Q: The target is a phospholipase/carboxylesterase from Alteromonadales.

Its sequence is: MSDNEYNLIAYHRSKGTDPFKHAELLANNVRELIKSGVDANHITIIGFSRGAFITSLTSHYLEETPVNTVLLAGCGRIVSKKYFDIKMNGDFLSVYETTDGASTCKKLQARSINLKSFEEISISTGKEHGAFYRPIPEWVIPVKDWIKGKSS

The starting design is a 64-residue minibinder: MSRLKRASELAFVSPDGRYVDVISSGSDGQEPDARIRIPEDADGEDVVIILLRLTAAQAERLRS

The two are predicted to dock like this:
Amino acid sequence: MSDNEYNLIAYHRSKGTDPFKHAELLANNVRELIKSGVDANHITIIGFSRGAFITSLTSHYLEETPVNTVLLAGCGRIVSKKYFDIKMNGDFLSVYETTDGASTCKKLQARSINLKSFEEISISTGKEHGAFYRPIPEWVIPVKDWIKGKSS
Amino acid sequence: MSRLKRASELAFVSPDGRYVDVISSGSDGQEPDARIRIPEDADGEDVVIILLRLTAAQAERLRS
Repeated sequence: MSDNEYNLIAYHRSKGTDPFKHAELLANNVRELIKSGVDANHITIIGFSRGAFITSLTSHYLEETPVNTVLLAGCGRIVSKKYFDIKMNGDFLSVYETTDGASTCKKLQARSINLKSFEEISISTGKEHGAFYRPIPEWVIPVKDWIKGKSS
Repeated sequence: MSRLKRASELAFVSPDGRYVDVISSGSDGQEPDARIRIPEDADGEDVVIILLRLTAAQAERLRS
């Protein structure tokens, strides 16, 4: 079907921009897409490291209109309650590298009472945080398959 | 939304933190279809990707 075209938008923030305000902006942009006719399950928010923190905040702000979220190396101590008691919504995929400082998102999952699903994949490459700087099959293939499944 | 980029599946932040590389084939080691320059006043690890499955009509409208 010609309707199965994928597109993306990359959101950047200037240094010093409040990450909470940035995540609220992203959530509002997602609401605008849904209002314009894009199905919520055709929207996936993906973040790596600090981008995963912003992604988790964005999911938190979308409680009433959840979309799919993927966190890559997203659950280190920074995602703890240090900044905000983040709760994820909707369908949630976590991927981490076994030698990285960031690890499982099970604590985030456990406090997230409005999840439709949770799946987690660990990959063992020895590359720590750097596993996600290149499109290696260990994370790319399962992430693509998960997104395709949730967007069908 | 004027920054919508066609993608086969994914994008990733380059190792130097200066680009978002758009992947058309999804294979490692391939040249990206496009590079989105991360502005000097932005942090590459703060990038968030919104991946959209769109109809052709939706994609065209959002590109404008």

What is the site like?

A: Every structure and binding outcome here is a computed prediction, with no assay behind it. The site centres on two target strands, Tyr6 to Tyr11 and Ile43 to Phe48, with neighbouring helices and loops. Binder residues 48 to 53 form a strand that makes backbone hydrogen bonds to both. Each design is compared with the parent, meaning the best design so far.

Q: On that strand, binder Ile50 bonds to the backbone of target Ile9 and touches Tyr11. Is Ile50Leu a predicted improvement or a regression?

A: Neither; it performs on par, and the parent stays. Leucine keeps those contacts and adds packing against target Ile9, Val30 and Ile43. Either aliphatic side chain seems to suit this hydrophobic patch.

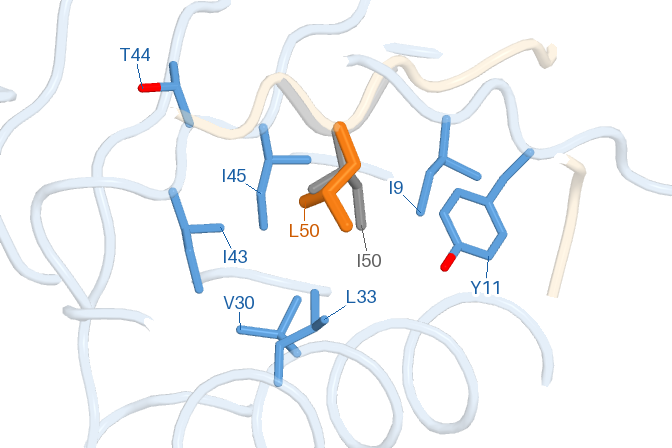
Ile50Leu, with the old side chain gray, the new one orange, and target residues including Ile9, Tyr11, Val30 and Ile43 blue. Dashes in these pictures mark polar contacts in a single prediction; the description keeps to bonds found in a majority of the models.

Q: Leu10, on the binder's first strand, rests against target Val140, Val143 and Lys144. Is Leu10Tyr expected to enhance or reduce affinity?

A: It is expected to do neither. Tyrosine keeps target Val140 but trades the others for Pro135 and Trp139, apparently an even exchange.

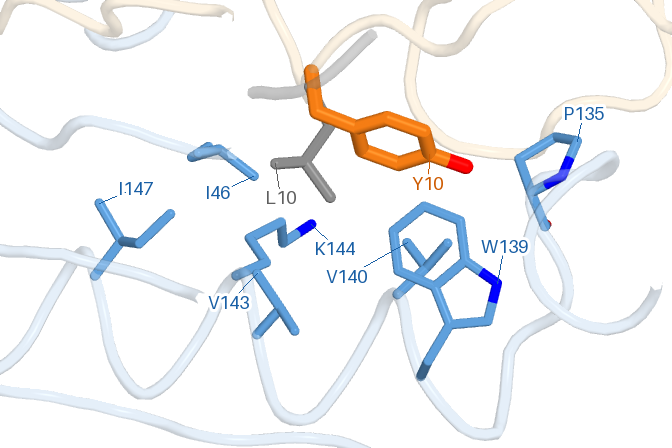
Leu10Tyr beside target Pro135, Trp139, Val140 and Val143.

Q: Before I order Leu10Met, which replaces the same helix-facing leucine, is it predicted to hurt binding?

A: No, it is essentially neutral. Methionine keeps target Val143 and Lys144 and reaches Ile46 instead of Val140. A flexible hydrophobic chain probably does much the same job as leucine.

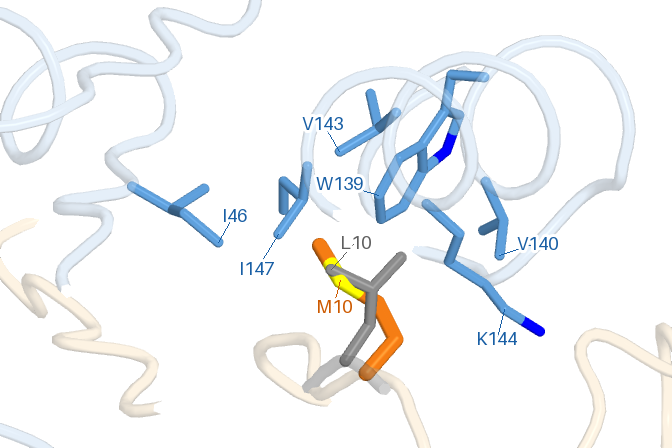
Leu10Met beside target Ile46, Val143 and Lys144.

Q: Binder Glu9, on the first strand, forms a salt bridge with target Lys144, and the binder's loop residue Pro15 only grazes target Tyr133. Is predicted binding lost with Glu9Leu/Pro15Glu/Ile50Leu?

A: No, it is gained, and this design becomes the parent. Leu9 lies against target Tyr6, Lys144 and Lys148. Glu15 meets target Tyr133 and forms a salt bridge with Arg134, while Leu50 nestles among target Ile9, Tyr11, Val30, Ile43 and Ile45. Since Ile50Leu alone is neutral, the gain probably involves the other mutations, but their shares cannot be separated.

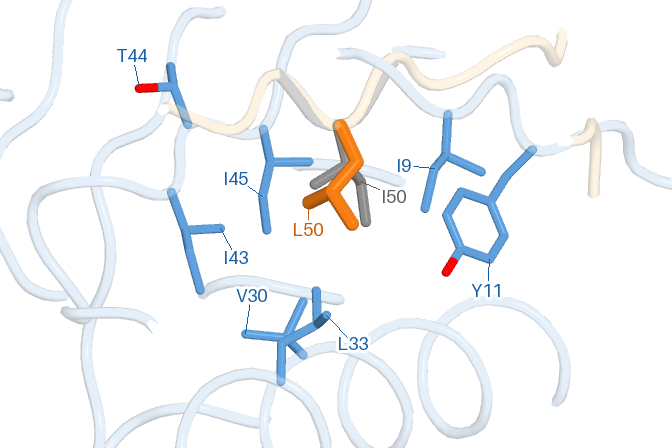
Ile50Leu among target Ile9, Tyr11, Val30, Ile43 and Ile45.

Q: Leu54, just past the binder's central strand, touches target Asn7 and Val38 and bonds to the backbone of Glu5. Would swapping the parent for Leu54Asn improve our hit?

A: No, it is a predicted setback. The backbone bond survives, but the packing disappears. A polar amide is probably a poor partner for target Val38.

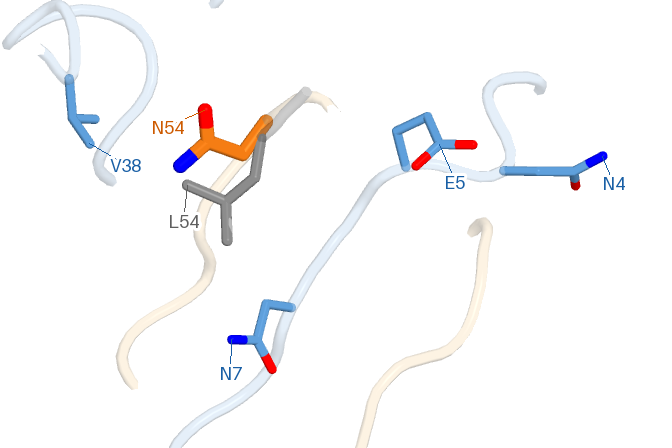
Leu54Asn near target Glu5, Asn7 and Val38.

Q: Arg6, in the binder's opening loop, forms a salt bridge with target Glu5. Does Arg6Lys outperform the parent?

A: No, they are predicted to bind alike. Lysine loses the bridge and only brushes target Tyr6 and Asn7, suggesting that this charge pair contributes little.

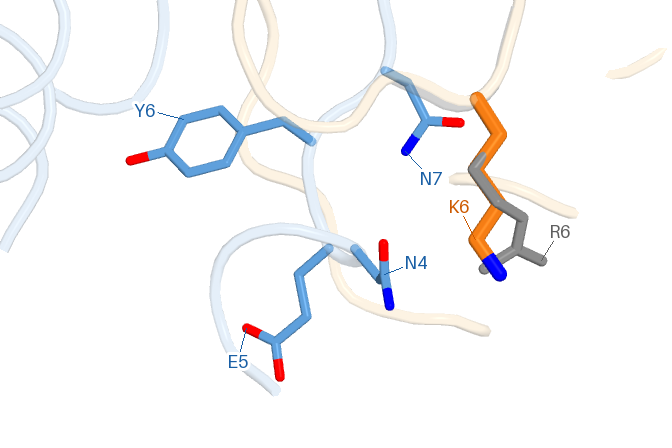
Arg6Lys near target Glu5, Tyr6 and Asn7.

Q: Its neighbour Lys5 touches target Leu8 and shares a backbone hydrogen bond with it. Is Lys5Leu an improvement or a regression?

A: Neither; modelled binding is on par. The packing goes but the hydrogen bond stays, so this position likely works mainly through its backbone.

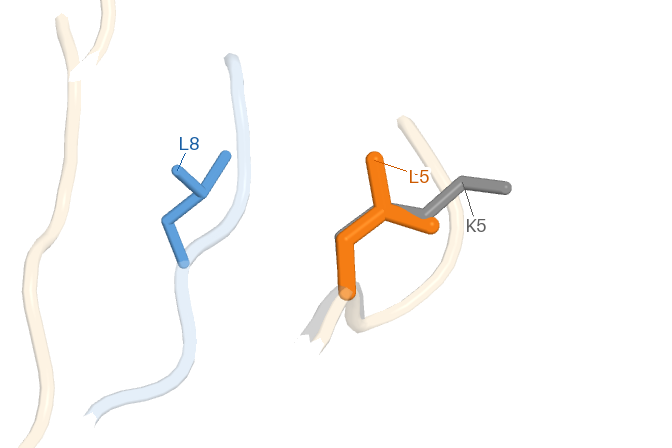
Lys5Leu beside target Leu8.

Q: On the central strand, binder Leu51 contacts target Tyr6, Ile46 and Ile147 and bonds to the backbone of Thr44. Is Leu51Val expected to enhance or reduce affinity?

A: It is expected to enhance it greatly, and this design becomes the parent. Valine keeps the backbone bond but sheds the packing, so its own contacts do not explain the gain. Elsewhere, binder Ser8 gains backbone bonds to target Tyr6 and Asn7. Beta-branched residues favor strands, and the smaller valine may let the binder settle more comfortably.

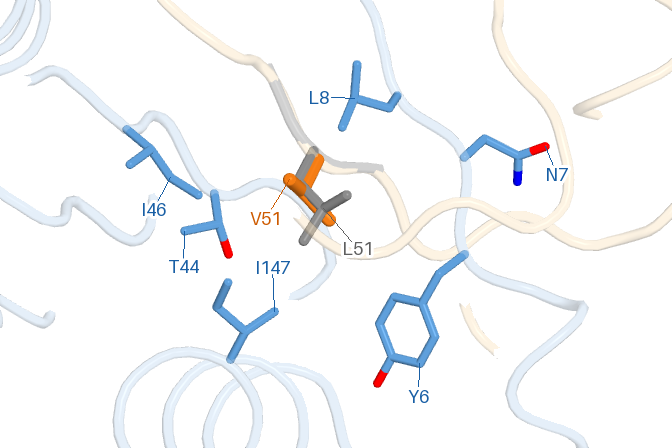
Leu51Val among target Tyr6, Thr44, Ile46 and Ile147.

Q: Val48 begins the binder's central strand, bonding to the backbone of target Tyr11 and touching Leu26, Gly51 and Ile54. Binder Leu10 still meets the helix around target Val140, and binder Leu54 meets target Asn7 and Val38. Before I order Leu10Phe/Val48Trp/Leu54Lys, does it hurt?

A: Yes, predicted binding suffers badly. No reliable arrangement of the complex emerges, so there are no new contacts to interpret. Crowding by tryptophan or loss of the binder's Leu54 packing could contribute, but no single mutation can be blamed.

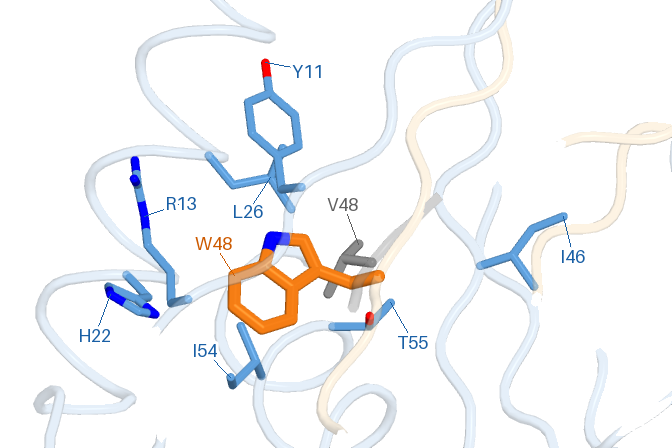
Val48Trp with target Tyr11, Leu26, Ile46 and Ile54.

Q: The binder's loop residue Asp41 hydrogen-bonds to target Ser14 and pairs with the backbone of Lys15. Is binding lost with Asp41Tyr?

A: Yes, computed binding declines sharply. Tyrosine keeps the backbone bond and leans on target His12 and Ser14, but the hydrogen bond to Ser14 goes. This target loop seems to prefer a small polar partner to a bulky ring.

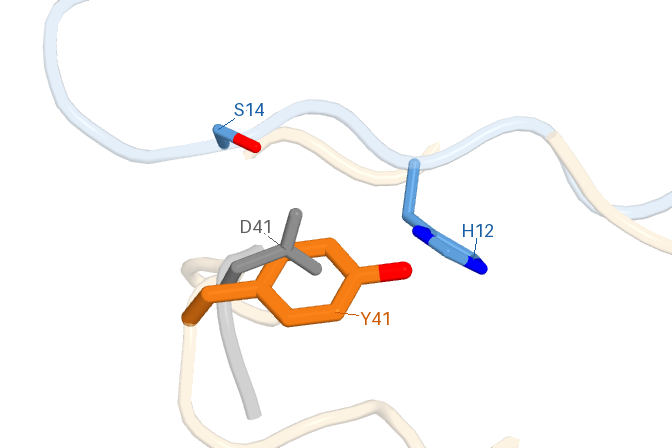
Asp41Tyr beside target His12 and Ser14.

Q: Back to binder Val48, with its hydrophobic contacts and backbone bond to target Tyr11. Would swapping the parent for Val48Pro improve our hit?

A: No, the prediction is a large setback. Proline still touches target Leu26 and Ile54, but the bond to Tyr11 is gone. With no amide hydrogen and a constrained backbone, proline probably disrupts the strand pairing.

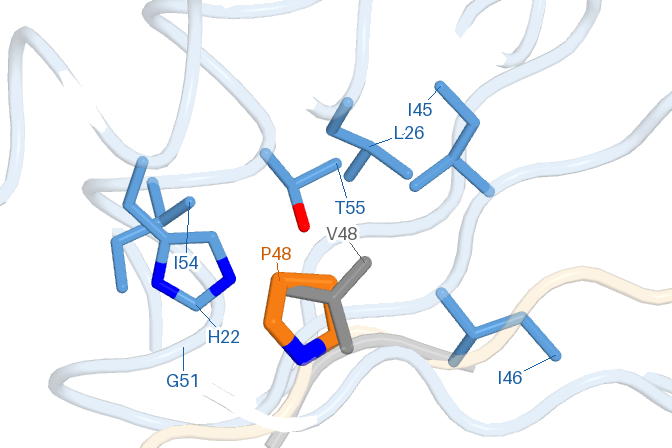
Val48Pro among target Leu26, Gly51 and Ile54.

Q: Binder Glu15 lies against target Tyr133 and pairs with Arg134. Does Glu15Phe outperform the parent?

A: No, it is predicted to underperform by a wide margin. Phenylalanine reaches target Phe48 and Leu72 and makes a backbone bond with Tyr133, but the salt bridge is lost. The new hydrophobic contacts apparently cannot replace that charge pair.

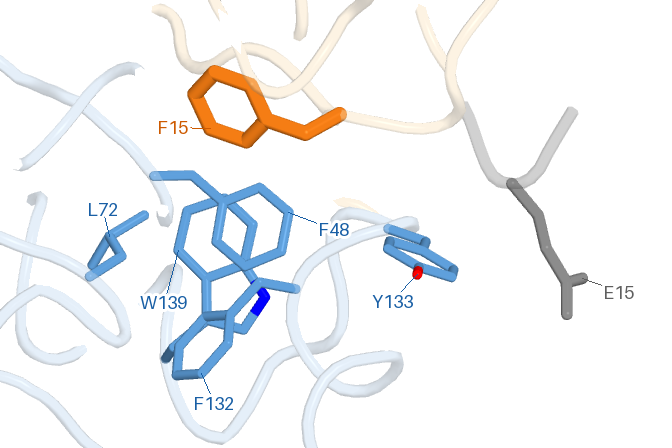
Glu15Phe, with the old binder laid onto the new pose, near target Phe48, Leu72 and Tyr133.

Q: Pro32, in a binder loop, touches target Pro135. Is Pro32Trp an improvement or a regression?

A: A predicted regression. Tryptophan touches the same proline and finds no new partner, while binder Ser8 loses its backbone bond to target Asn7. The local contacts do not explain the drop, though proline's stiffness may help shape the loop.

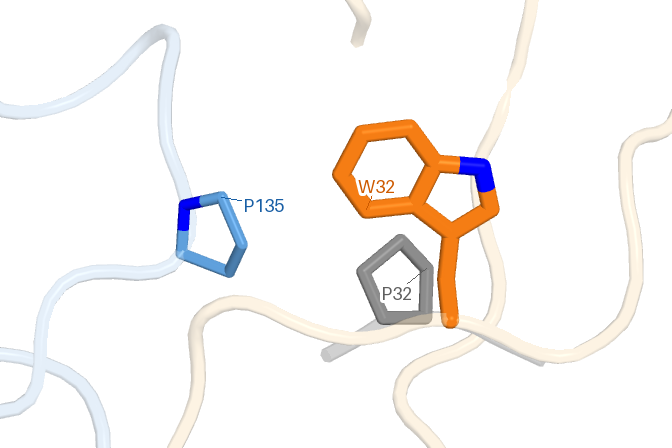
Pro32Trp beside target Pro135.

Q: Ser8, in the binder's opening loop, bonds to the backbones of target Tyr6 and Asn7 and touches Leu8. Is Ser8Gly expected to enhance or reduce affinity?

A: It is expected to reduce it. The backbone bonds remain, but contact with target Leu8 goes. Removing the side chain probably costs some packing and loosens the loop.

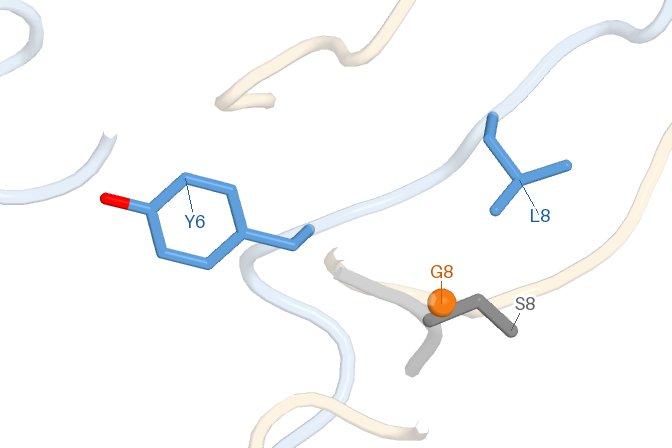
Ser8Gly beside target Tyr6 and Leu8.

Q: Binder Leu52, on the central strand, sits against target Ile9, Leu33 and Ile43 and bonds to the backbone of Asn7. Before Leu52Glu goes on the order sheet, does it hurt?

A: Yes, modelled binding suffers severely. Glutamate keeps the backbone bond, adds a hydrogen bond to target Asn7 and touches Val38, but abandons leucine's hydrophobic partners. That cluster likely cannot accommodate a charge.

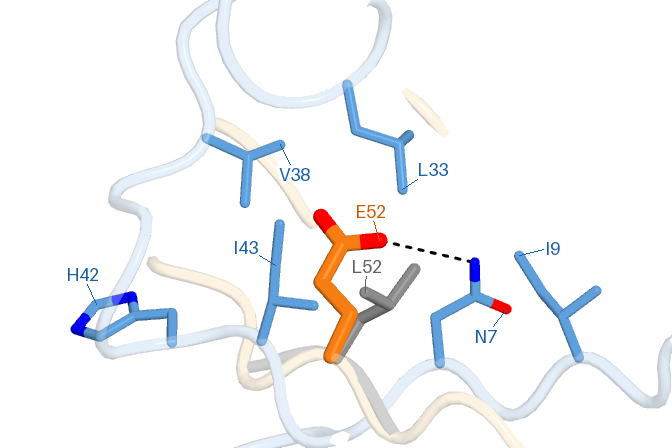
Leu52Glu among target Asn7, Ile9, Leu33, Val38 and Ile43.

Q: Binder Leu10 now contacts target Trp139, Val140, Val143 and Lys144. Is binding lost with Leu10Trp?

A: Yes, predicted binding falls steeply. Tryptophan gives up target Trp139 and reaches Ile46 and Ile147, while the binder's N-terminus loses contacts with target Ile9 and Ala10. Tyrosine and methionine are tolerated in an earlier parent, so the larger indole may exceed the available room and shift the binder.

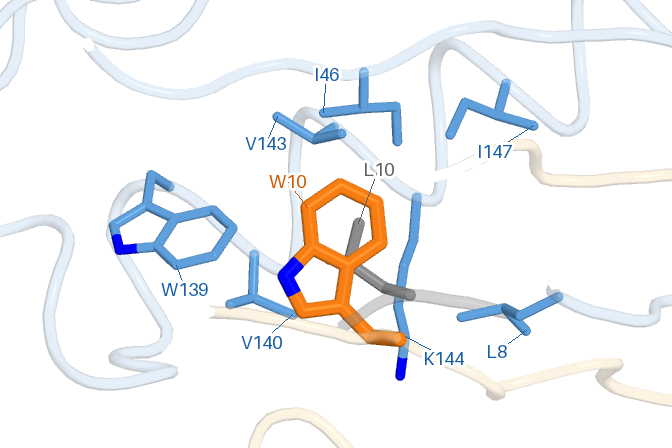
Leu10Trp among target Ile46, Trp139, Val143 and Ile147.

Q: Gln30, in a binder loop, lies over target Pro135, Pro137 and Val140. Would swapping the parent for Gln30Val improve our hit?

A: Yes, it is a predicted improvement, and this design becomes the parent. Valine keeps those contacts and adds target Ile141. A compact hydrophobic side chain plausibly matches this nonpolar patch better than an amide does.

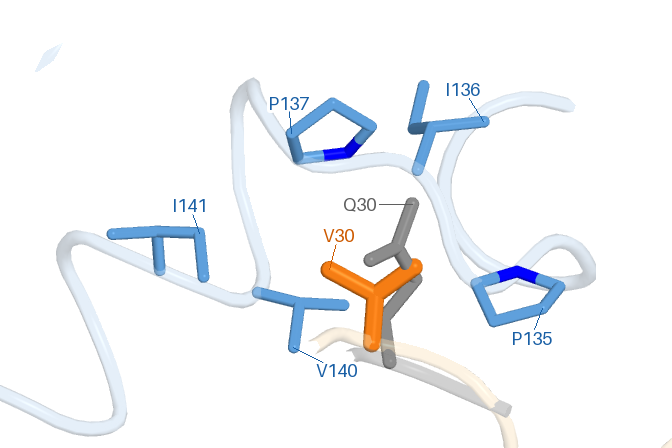
Gln30Val against target Pro135, Pro137, Val140 and Ile141.

Q: In this parent, binder Ser8 bonds to the backbone of target Tyr6 and touches Leu8. Does Ser8Trp outperform it?

A: No, it is predicted to bind far worse. Tryptophan keeps the same partners, and binder Lys5 loses its packing against target Leu8, which hardly explains so large a drop. Since glycine also fares worse, the position may need a side chain, but a small one.

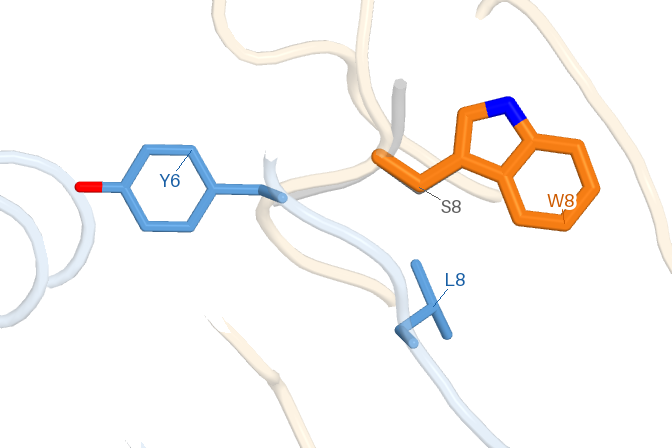
Ser8Trp beside target Tyr6 and Leu8.

Q: Which design comes out best overall?

A: The one carrying Glu9Leu/Pro15Glu/Gln30Val/Ile50Leu/Leu51Val. It is predicted to bind far better than the starting design, and its interface is modelled with confidence.

Its sequence is: MSRLKRASLLAFVSEDGRYVDVISSGSDGVEPDARIRIPEDADGEDVVILVLRLTAAQAERLRS

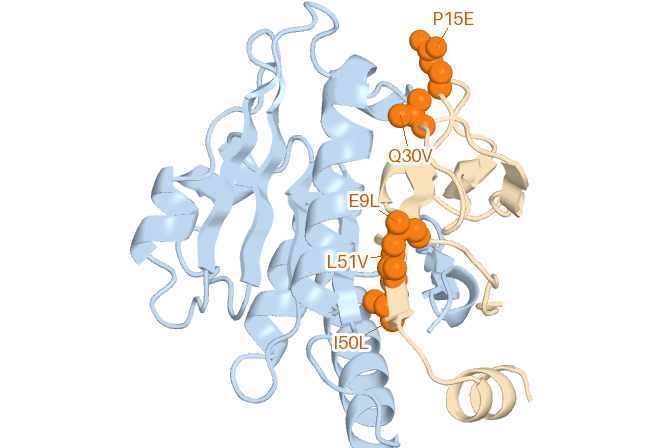
The whole final complex, with the target pale blue, the binder pale orange and side chains that differ from the start as orange spheres.

Q: What does this target want from a binder?

A: The predictions favor an unbroken strand at binder positions 48 to 53, hydrogen-bonded to both target strands. Along it they favor valine at 48, leucine or isoleucine at 50, valine over leucine at 51 and leucine at 52, with another leucine just beyond at 54. Facing the helix around target Val140, they favor valine at binder position 30 and a moderately sized, largely hydrophobic residue at 10.

In the binder's loops, they favor Glu15 opposite target Arg134, Asp41 beside target Ser14, a small serine at 8 and proline at 32. Binder Leu9 is compatible, though its own contribution is unresolved, and positions 5 and 6 tolerate the mutations tried.

They argue against proline at binder position 48, a negative charge at 52, asparagine at 54, glycine at 8, tryptophan at 8, 10 or 32, and aromatic replacements for the acids at 15 and 41. Extra contacts alone do not ensure better predicted binding: the favored side chains match their patch in size and polarity while leaving the backbone pairing intact.